Client: The target is the bacterial quinol monooxygenase YgiN: MAQRLTVEFFVKAGMEADFEALALPAAARVRADDPGCLQYHFFHALGDSTKYVLVEAWDTAENLAAHGASPAIAGMRELGPLLAERSILHRYED

The starting nanobody, numbered sequentially, is: QVQLVESGGGSVQAGGSLRLSCAASGQTNLIHAVGWFRQAPGKEREGVAALDWDDGSTYYADSVKGRFTVSLDNAKNTVYLQMNSLKPEDTALYYCAAEWWPLYNLLRPEEYSYWGQGTQVTVSA

Backbone model:
């Protein structure tokens, strides 16, 4: 069963370029390396430079779980220092 | 960054109780989850109990359900693990861990970035 989620990120003002410089290559690694990744892209809010959302889709719950421990996700975990607020995850039923 | 300090470990006879504390400091506003993990000699680190910092949801390993309770004192940025009806099999080094990234499995140690130094729990027969 496909797994779909979004993660909202709230970046420190002035750190947007630094965030993108780390986040975009890390997302590309996930798409390339983590089995079952169907979508893993950042979107930027119009009118709010500090807000991003990562949209994810995975073919199975098992592959999503493996992503949570993968070498590729390590690049995503480096984004923490650039955040102003806690991220928000929403999971959706297909 | 987040720093975590565990306390409350010690020795107790089977059937006894202990309460572990995990005090968080630093950028605690970024914490999404705190988990308690344990490692016995010669075994891998395993998830024991976890708390979602956002909504207060709690998660437990089957081996501790009904005996252990995890809770949060948000004013003190401290997570507790109340351990009742302790068994010799609960003997281990207990760690707390925290993560700012949203987790898929709150009991899986690989999903946590910040770790305490651990506190020893010894349960004698």
């Amino acid at each position: 069963m496909a797994q779909r989620l979004t993660v909202e990120f709230f970046v420190k003002a002035g750190m947007e370029a630094d965030f993108e410089a780390l986040a975009l290559p890390a997302a590309a690694r996930v798409r390339a390396d983590d089995p079952g990744c169907l979508q893993y892209h950042f979107f930027h809010a119009l009118g709010d430079s500090t807000k991003y959302v990562l949209v994810e889709a995975w073919d199975t719950a098992e592959n999503l779980a493996a992503h949570g421990a993968s070498p590729a996700i390590a690049g995503m975990r480096e984004l923490g220092p650039l955040l102003a607020e806690r991220s928000i995850l929403h999971r959706y039923e297909d | 960054q987040v720093q975590l300090v565990e306390s409350g470990g010690g020795s107790v006879q089977a059937g006894g109780s202990l309460r572990l504390s995990c005090a968080a400091s630093g950028q605690t506003n970024l914490i999404h989850a705190v988990g308690w993990f344990r490692q016995a000699p010669g075994k891998e680190r395993e998830g024991v109990a976890a708390l979602d910092w956002d909504d207060g949801s709690t998660y437990y390993a089957d081996s501790v359900k009904g005996r252990f309770t995890v809770s949060l004192d948000n004013a003190k940025n401290t997570v507790y693990l109340q351990m009742n009806s302790l068994k010799p099999e609960d003997t281990a080094l207990y760690y707390c861990a925290a993560e700012w990234w949203p987790l898929y499995n709150l009991l899986r140690p690989e999903e946590y970035s910040y770790w305490g130094q651990g506190t020893q729990v010894t349960v004698s027969a």

Consultant: Every structure and binding verdict here comes from computation rather than measurement.

Client: What does p.Asp54Gly do in the nanobody's CDR2?

Consultant: It is predicted to bind about as well as the starting design, which remains the incumbent. Asp54 packs against the target's Arg86 and forms a salt bridge with it, while glycine hardly reaches it. That charge pair appears dispensable here.

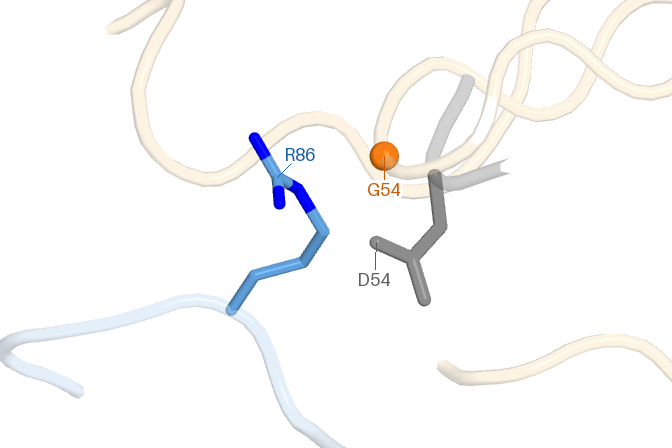
The p.Asp54Gly change beside target Arg86, with the old side chain gray, the new one orange and target residues blue. Only one of the repeated predictions is pictured each time, with dashes for its possible hydrogen bonds; the text goes by what most predictions agree on, which may be fewer bonds.

Client: And p.Pro102Ile, in CDR3?

Consultant: Predicted binding is unchanged, so proline stays. Isoleucine keeps the contact with target Leu89 and adds Val7, but the binder's Trp100 loses its hold on target Phe9 and its hydrogen bond to the Arg77 backbone. Gains and losses may cancel.

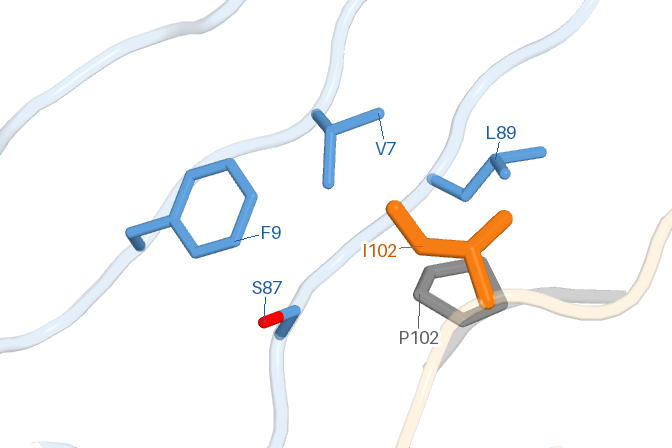
The p.Pro102Ile change with target Val7, Phe9, Ser87 and Leu89.

Client: What about p.Trp100Gln, in the same loop?

Consultant: This variant is expected to bind much like the incumbent and is set aside. Trp100 lies against target Phe9, Arg77, Leu79, Gly80 and Leu83, whereas glutamine makes no lasting contact. The binder's Trp101 picks up Arg77 and Leu79, perhaps compensating.

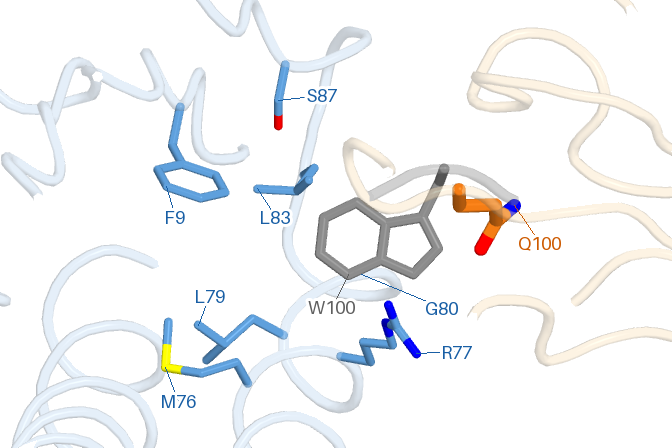
The p.Trp100Gln change with target Phe9, Arg77, Leu79, Gly80 and Leu83.

Client: How does p.His32Arg fare in CDR1?

Consultant: The predictions show no real difference, and histidine stays. Arginine trades packing against target Arg86 for a hydrogen bond to the Ser87 backbone, apparently an even exchange.

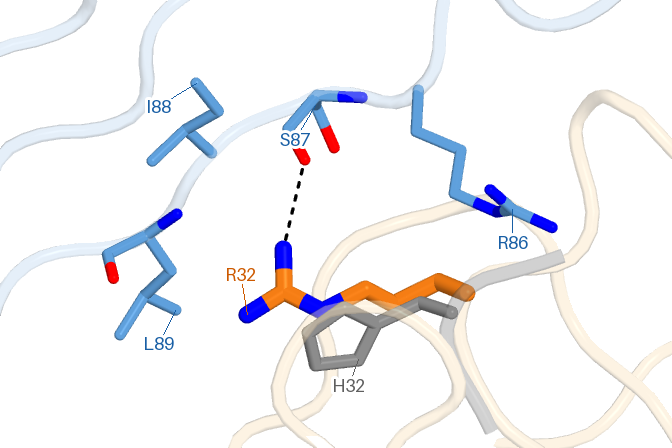
The p.His32Arg change near target Arg86 and Ser87.

Client: And p.Asn29Lys, also in CDR1?

Consultant: It comes out level in predicted binding and is not kept. Asn29 hydrogen-bonds to the backbone of target Ala84, while lysine only grazes Arg86. The lost bond seems to matter little.

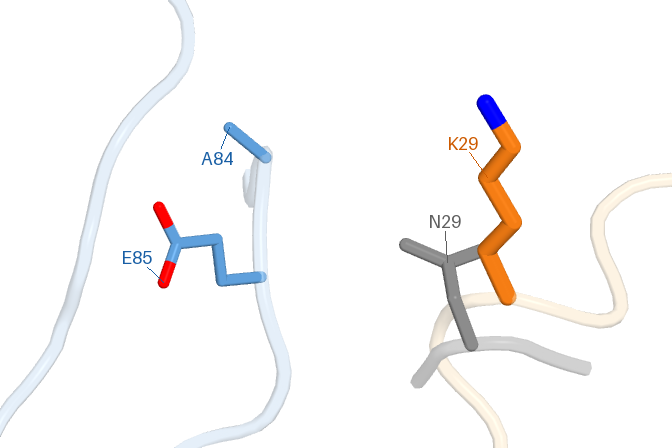
The p.Asn29Lys change near target Ala84 and Glu85.

Client: What happens with p.Tyr104Phe in CDR3?

Consultant: Modelled binding holds steady, leaving the incumbent in place. Phenylalanine still rests against target Leu64 and Arg91, though no longer Ala65. The ring presumably does the work without needing the hydroxyl.

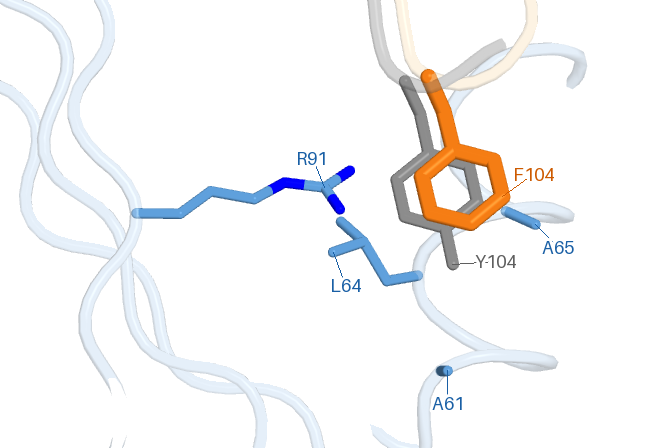
The p.Tyr104Phe change with target Leu64, Ala65 and Arg91.

Client: How about p.Trp100Leu?

Consultant: It is predicted to bind far better and becomes the incumbent. Leucine covers less of the target than tryptophan, touching Gly80 and Pro81. The binder's Gln27 now packs on Pro81 and hydrogen-bonds to its backbone, and His32 bonds to target Ser87, although the salt bridge from binder Glu99 to target Arg77 goes. A compact hydrophobic side chain may let CDR1 settle closer. Since glutamine brought no gain, simply removing the tryptophan seems insufficient.

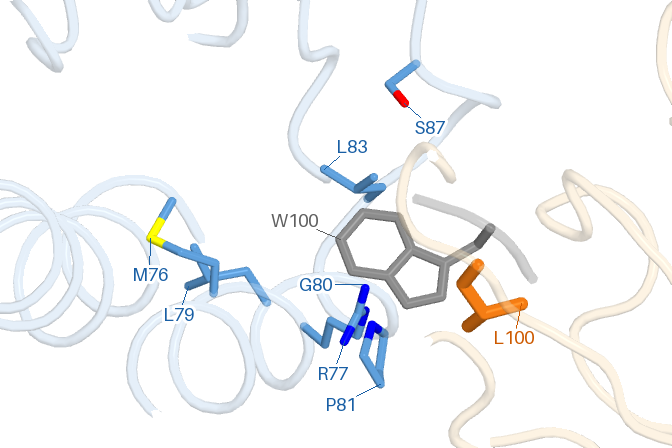
The p.Trp100Leu change with target Arg77, Leu79, Gly80, Pro81 and Leu83.

Client: What does p.Glu111Asp do in CDR3?

Consultant: The variant is predicted to bind far worse, so glutamate stays. In the incumbent, Glu111 touches target Gly68 and holds Arg77 through a salt bridge and a backbone hydrogen bond. Aspartate keeps only the salt bridge, and the binder's Gln27 lets go of target Pro81. The shorter side chain may shift the whole nanobody to preserve the charge pair.

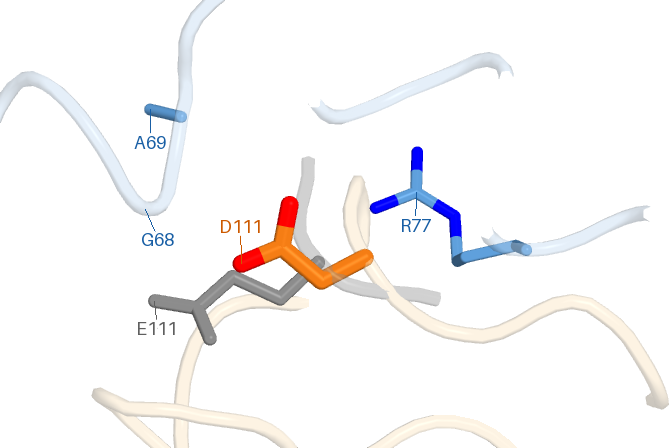
The p.Glu111Asp change with target Gly68, Ala69 and Arg77.

Client: And p.Asn29Gln?

Consultant: Binding is predicted to be about the same, so asparagine remains. Glutamine gives up the hydrogen bonds to target Ala84 and Arg86 and merely brushes the latter. As with lysine, the position looks tolerant.

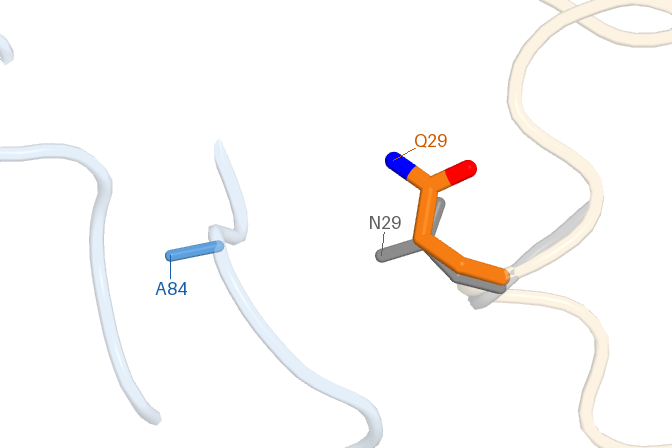
The p.Asn29Gln change beside target Ala84.

Client: What comes of p.Leu30Val in CDR1?

Consultant: This one is predicted to bind better and takes over as the incumbent, with Leu100 retained. Valine packs on target Leu83 and Glu85, just as leucine does. The differences lie elsewhere: the binder's Gln27 bonds to the Leu83 backbone, Trp101 reaches Leu83 too, and Pro102 meets target Phe9. The smaller side chain possibly allows a closer fit.

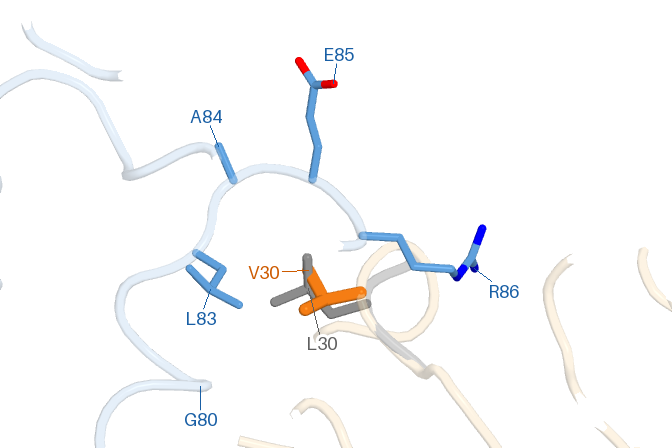
The p.Leu30Val change with target Leu83, Ala84, Glu85 and Arg86.

Client: What about p.Leu100Gly?

Consultant: Far worse binding is predicted, and leucine stays. Glycine leaves target Gly80 and Pro81 and scarcely touches Ser87. The binder's Gln27 also loses its bond to Pro81, while Trp101 and Pro102 lose target Leu83 and Phe9, respectively. Leucine probably supports its neighbours in a way that flexible glycine cannot.

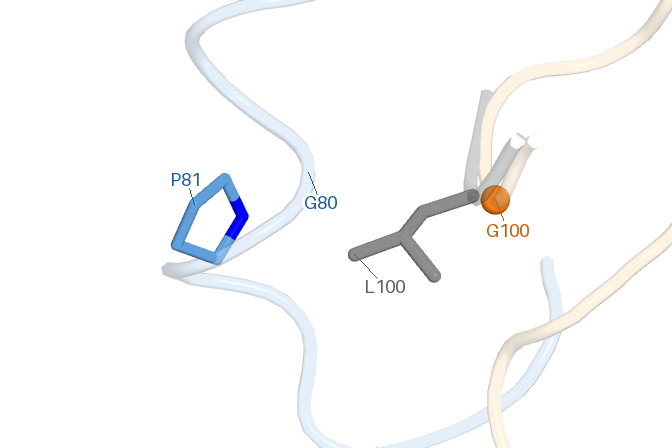
The p.Leu100Gly change near target Gly80 and Pro81.

Client: And p.Arg108Gln, further along CDR3?

Consultant: It is expected to bind no better or worse, so the incumbent stands. Arg108 hydrogen-bonds to the backbone of target Ala65 and lies against Ala69, while glutamine finds no stable partner. Those contacts appear to contribute little.

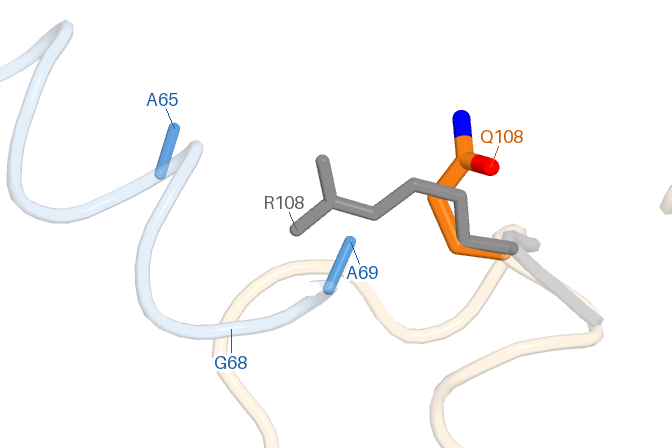
The p.Arg108Gln change with target Ala65, Gly68 and Ala69.

Client: How does p.His32Glu turn out?

Consultant: The variant is predicted to bind better, so Glu32 joins Val30 and Leu100 in the incumbent. Histidine hydrogen-bonds to target Ser87; glutamate bonds to both its side chain and backbone and packs against Arg86. The binder's Trp101 also reaches target Phe19, and the Pro102 backbone bonds to target Arg77. Arginine was neutral here in the starting design, so the gain plausibly reflects the fuller hydrogen bonding, perhaps helped by a negative charge near Arg86.

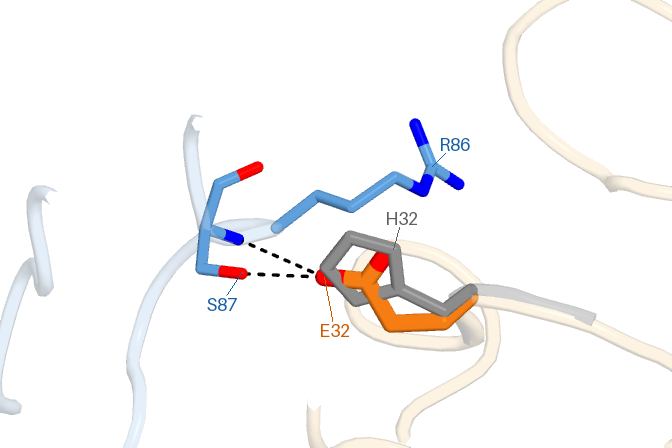
The p.His32Glu change beside target Arg86 and Ser87.

Client: What does p.Ser113Arg do, late in CDR3?

Consultant: It leaves predicted binding essentially where it is and is not adopted. Serine barely reaches target Arg77, while arginine lies against Arg77 and Glu78. The binder's Trp101 loses target Phe19, which may offset the added contact.

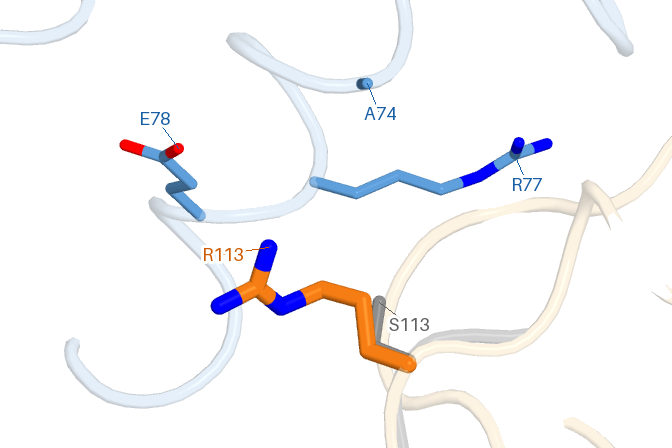
The p.Ser113Arg change with target Ala74, Arg77 and Glu78.

Client: And next door, p.Tyr114Arg?

Consultant: That is predicted to bind worse, so tyrosine stays. Either residue only skims target Pro81. The binder's Leu100 gains Pro81 and Tyr104 loses target Ile73, but the contacts do not clearly explain the drop.

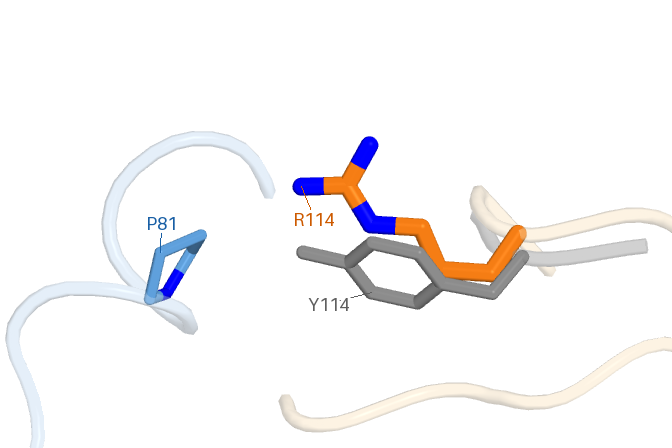
The p.Tyr114Arg change near target Pro81.

Client: What happens with p.Trp101Ser in CDR3?

Consultant: The prediction is for far worse binding, and tryptophan is retained. Its rings sit among target Phe9, Phe19, Met76, Arg77, Leu79 and Leu83, a largely hydrophobic pocket. Serine touches and hydrogen-bonds to Arg77 alone, and the binder's Glu32 and Pro102 lose contacts as well. A small polar group evidently cannot replace that much nonpolar surface.

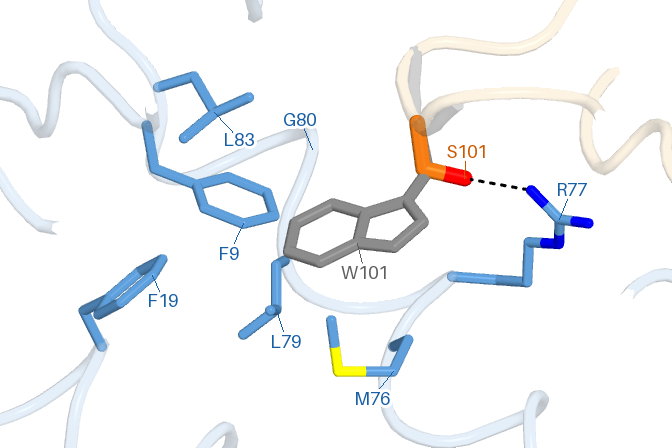
The p.Trp101Ser change with target Phe9, Phe19, Met76, Arg77, Leu79 and Leu83.

Client: How about p.Leu100Thr?

Consultant: It is predicted to bind worse, so leucine stays. Leucine now rests on target Gly80, whereas threonine only grazes Gly80 and Leu83, and the binder's Gln27 loses its grip on target Pro81. Threonine is probably too short and polar to give the same support, though it costs less than glycine.

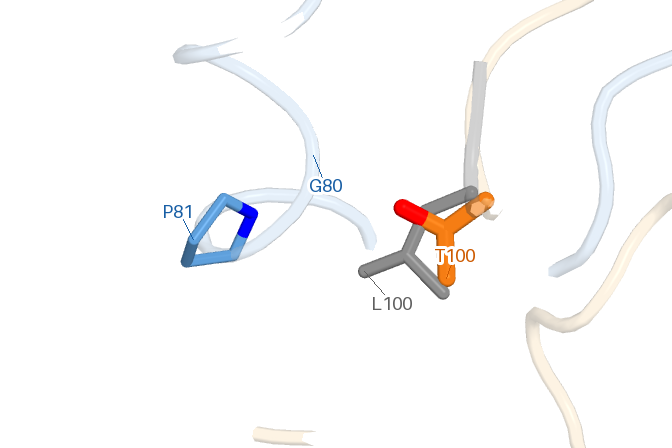
The p.Leu100Thr change near target Gly80 and Pro81.

Client: And p.Val30Ile?

Consultant: The two are predicted to bind comparably, and valine remains. Isoleucine touches the same target residues, Leu83 and Glu85, with CDR3 gaining some packing and CDR1 losing some hydrogen bonds. Valine and isoleucine both branch next to the backbone, so their edge over leucine may owe more to shape than size.

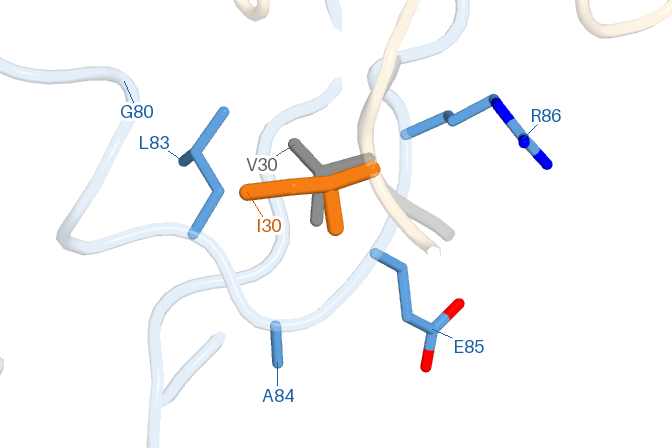
The p.Val30Ile change with target Leu83, Ala84, Glu85 and Arg86.

Client: Which design comes out best overall?

Consultant: It is p.Leu30Val/p.His32Glu/p.Trp100Leu, which is predicted to bind far better than the starting nanobody, with a confidently modelled interface.

Its sequence is: QVQLVESGGGSVQAGGSLRLSCAASGQTNVIEAVGWFRQAPGKEREGVAALDWDDGSTYYADSVKGRFTVSLDNAKNTVYLQMNSLKPEDTALYYCAAELWPLYNLLRPEEYSYWGQGTQVTVSA

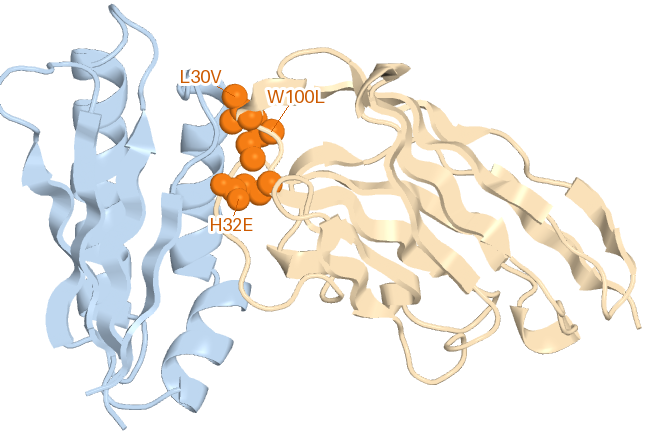
The whole final complex, with the target pale blue, the binder pale orange and side chains that differ from the start as orange spheres.

Client: So what does this target want from a binder?

Consultant: The predictions favor a large hydrophobic side chain, tryptophan, at binder position 101, filling the target's pocket around Phe9, Phe19, Met76, Leu79 and Leu83. Beside it, position 100 does best with leucine against target Gly80, which seems to help the binder's Gln27 engage target Pro81. Position 111 needs glutamate's reach to target Arg77. In CDR1, valine or isoleucine at 30 suits target Leu83 and Glu85, and glutamate at 32 suits Arg86 and Ser87.

The predictions argue against serine at 101, aspartate at 111, arginine at 114, and anything at 100 that is as small as glycine or threonine, with tryptophan and glutamine also falling short there. Binder positions 29, 54, 102, 104, 108 and 113 tolerate the substitutions tried. Extra contacts alone do not promise better predicted binding; the favored side chains are those that appear to let CDR1 and CDR3 sit against the target together.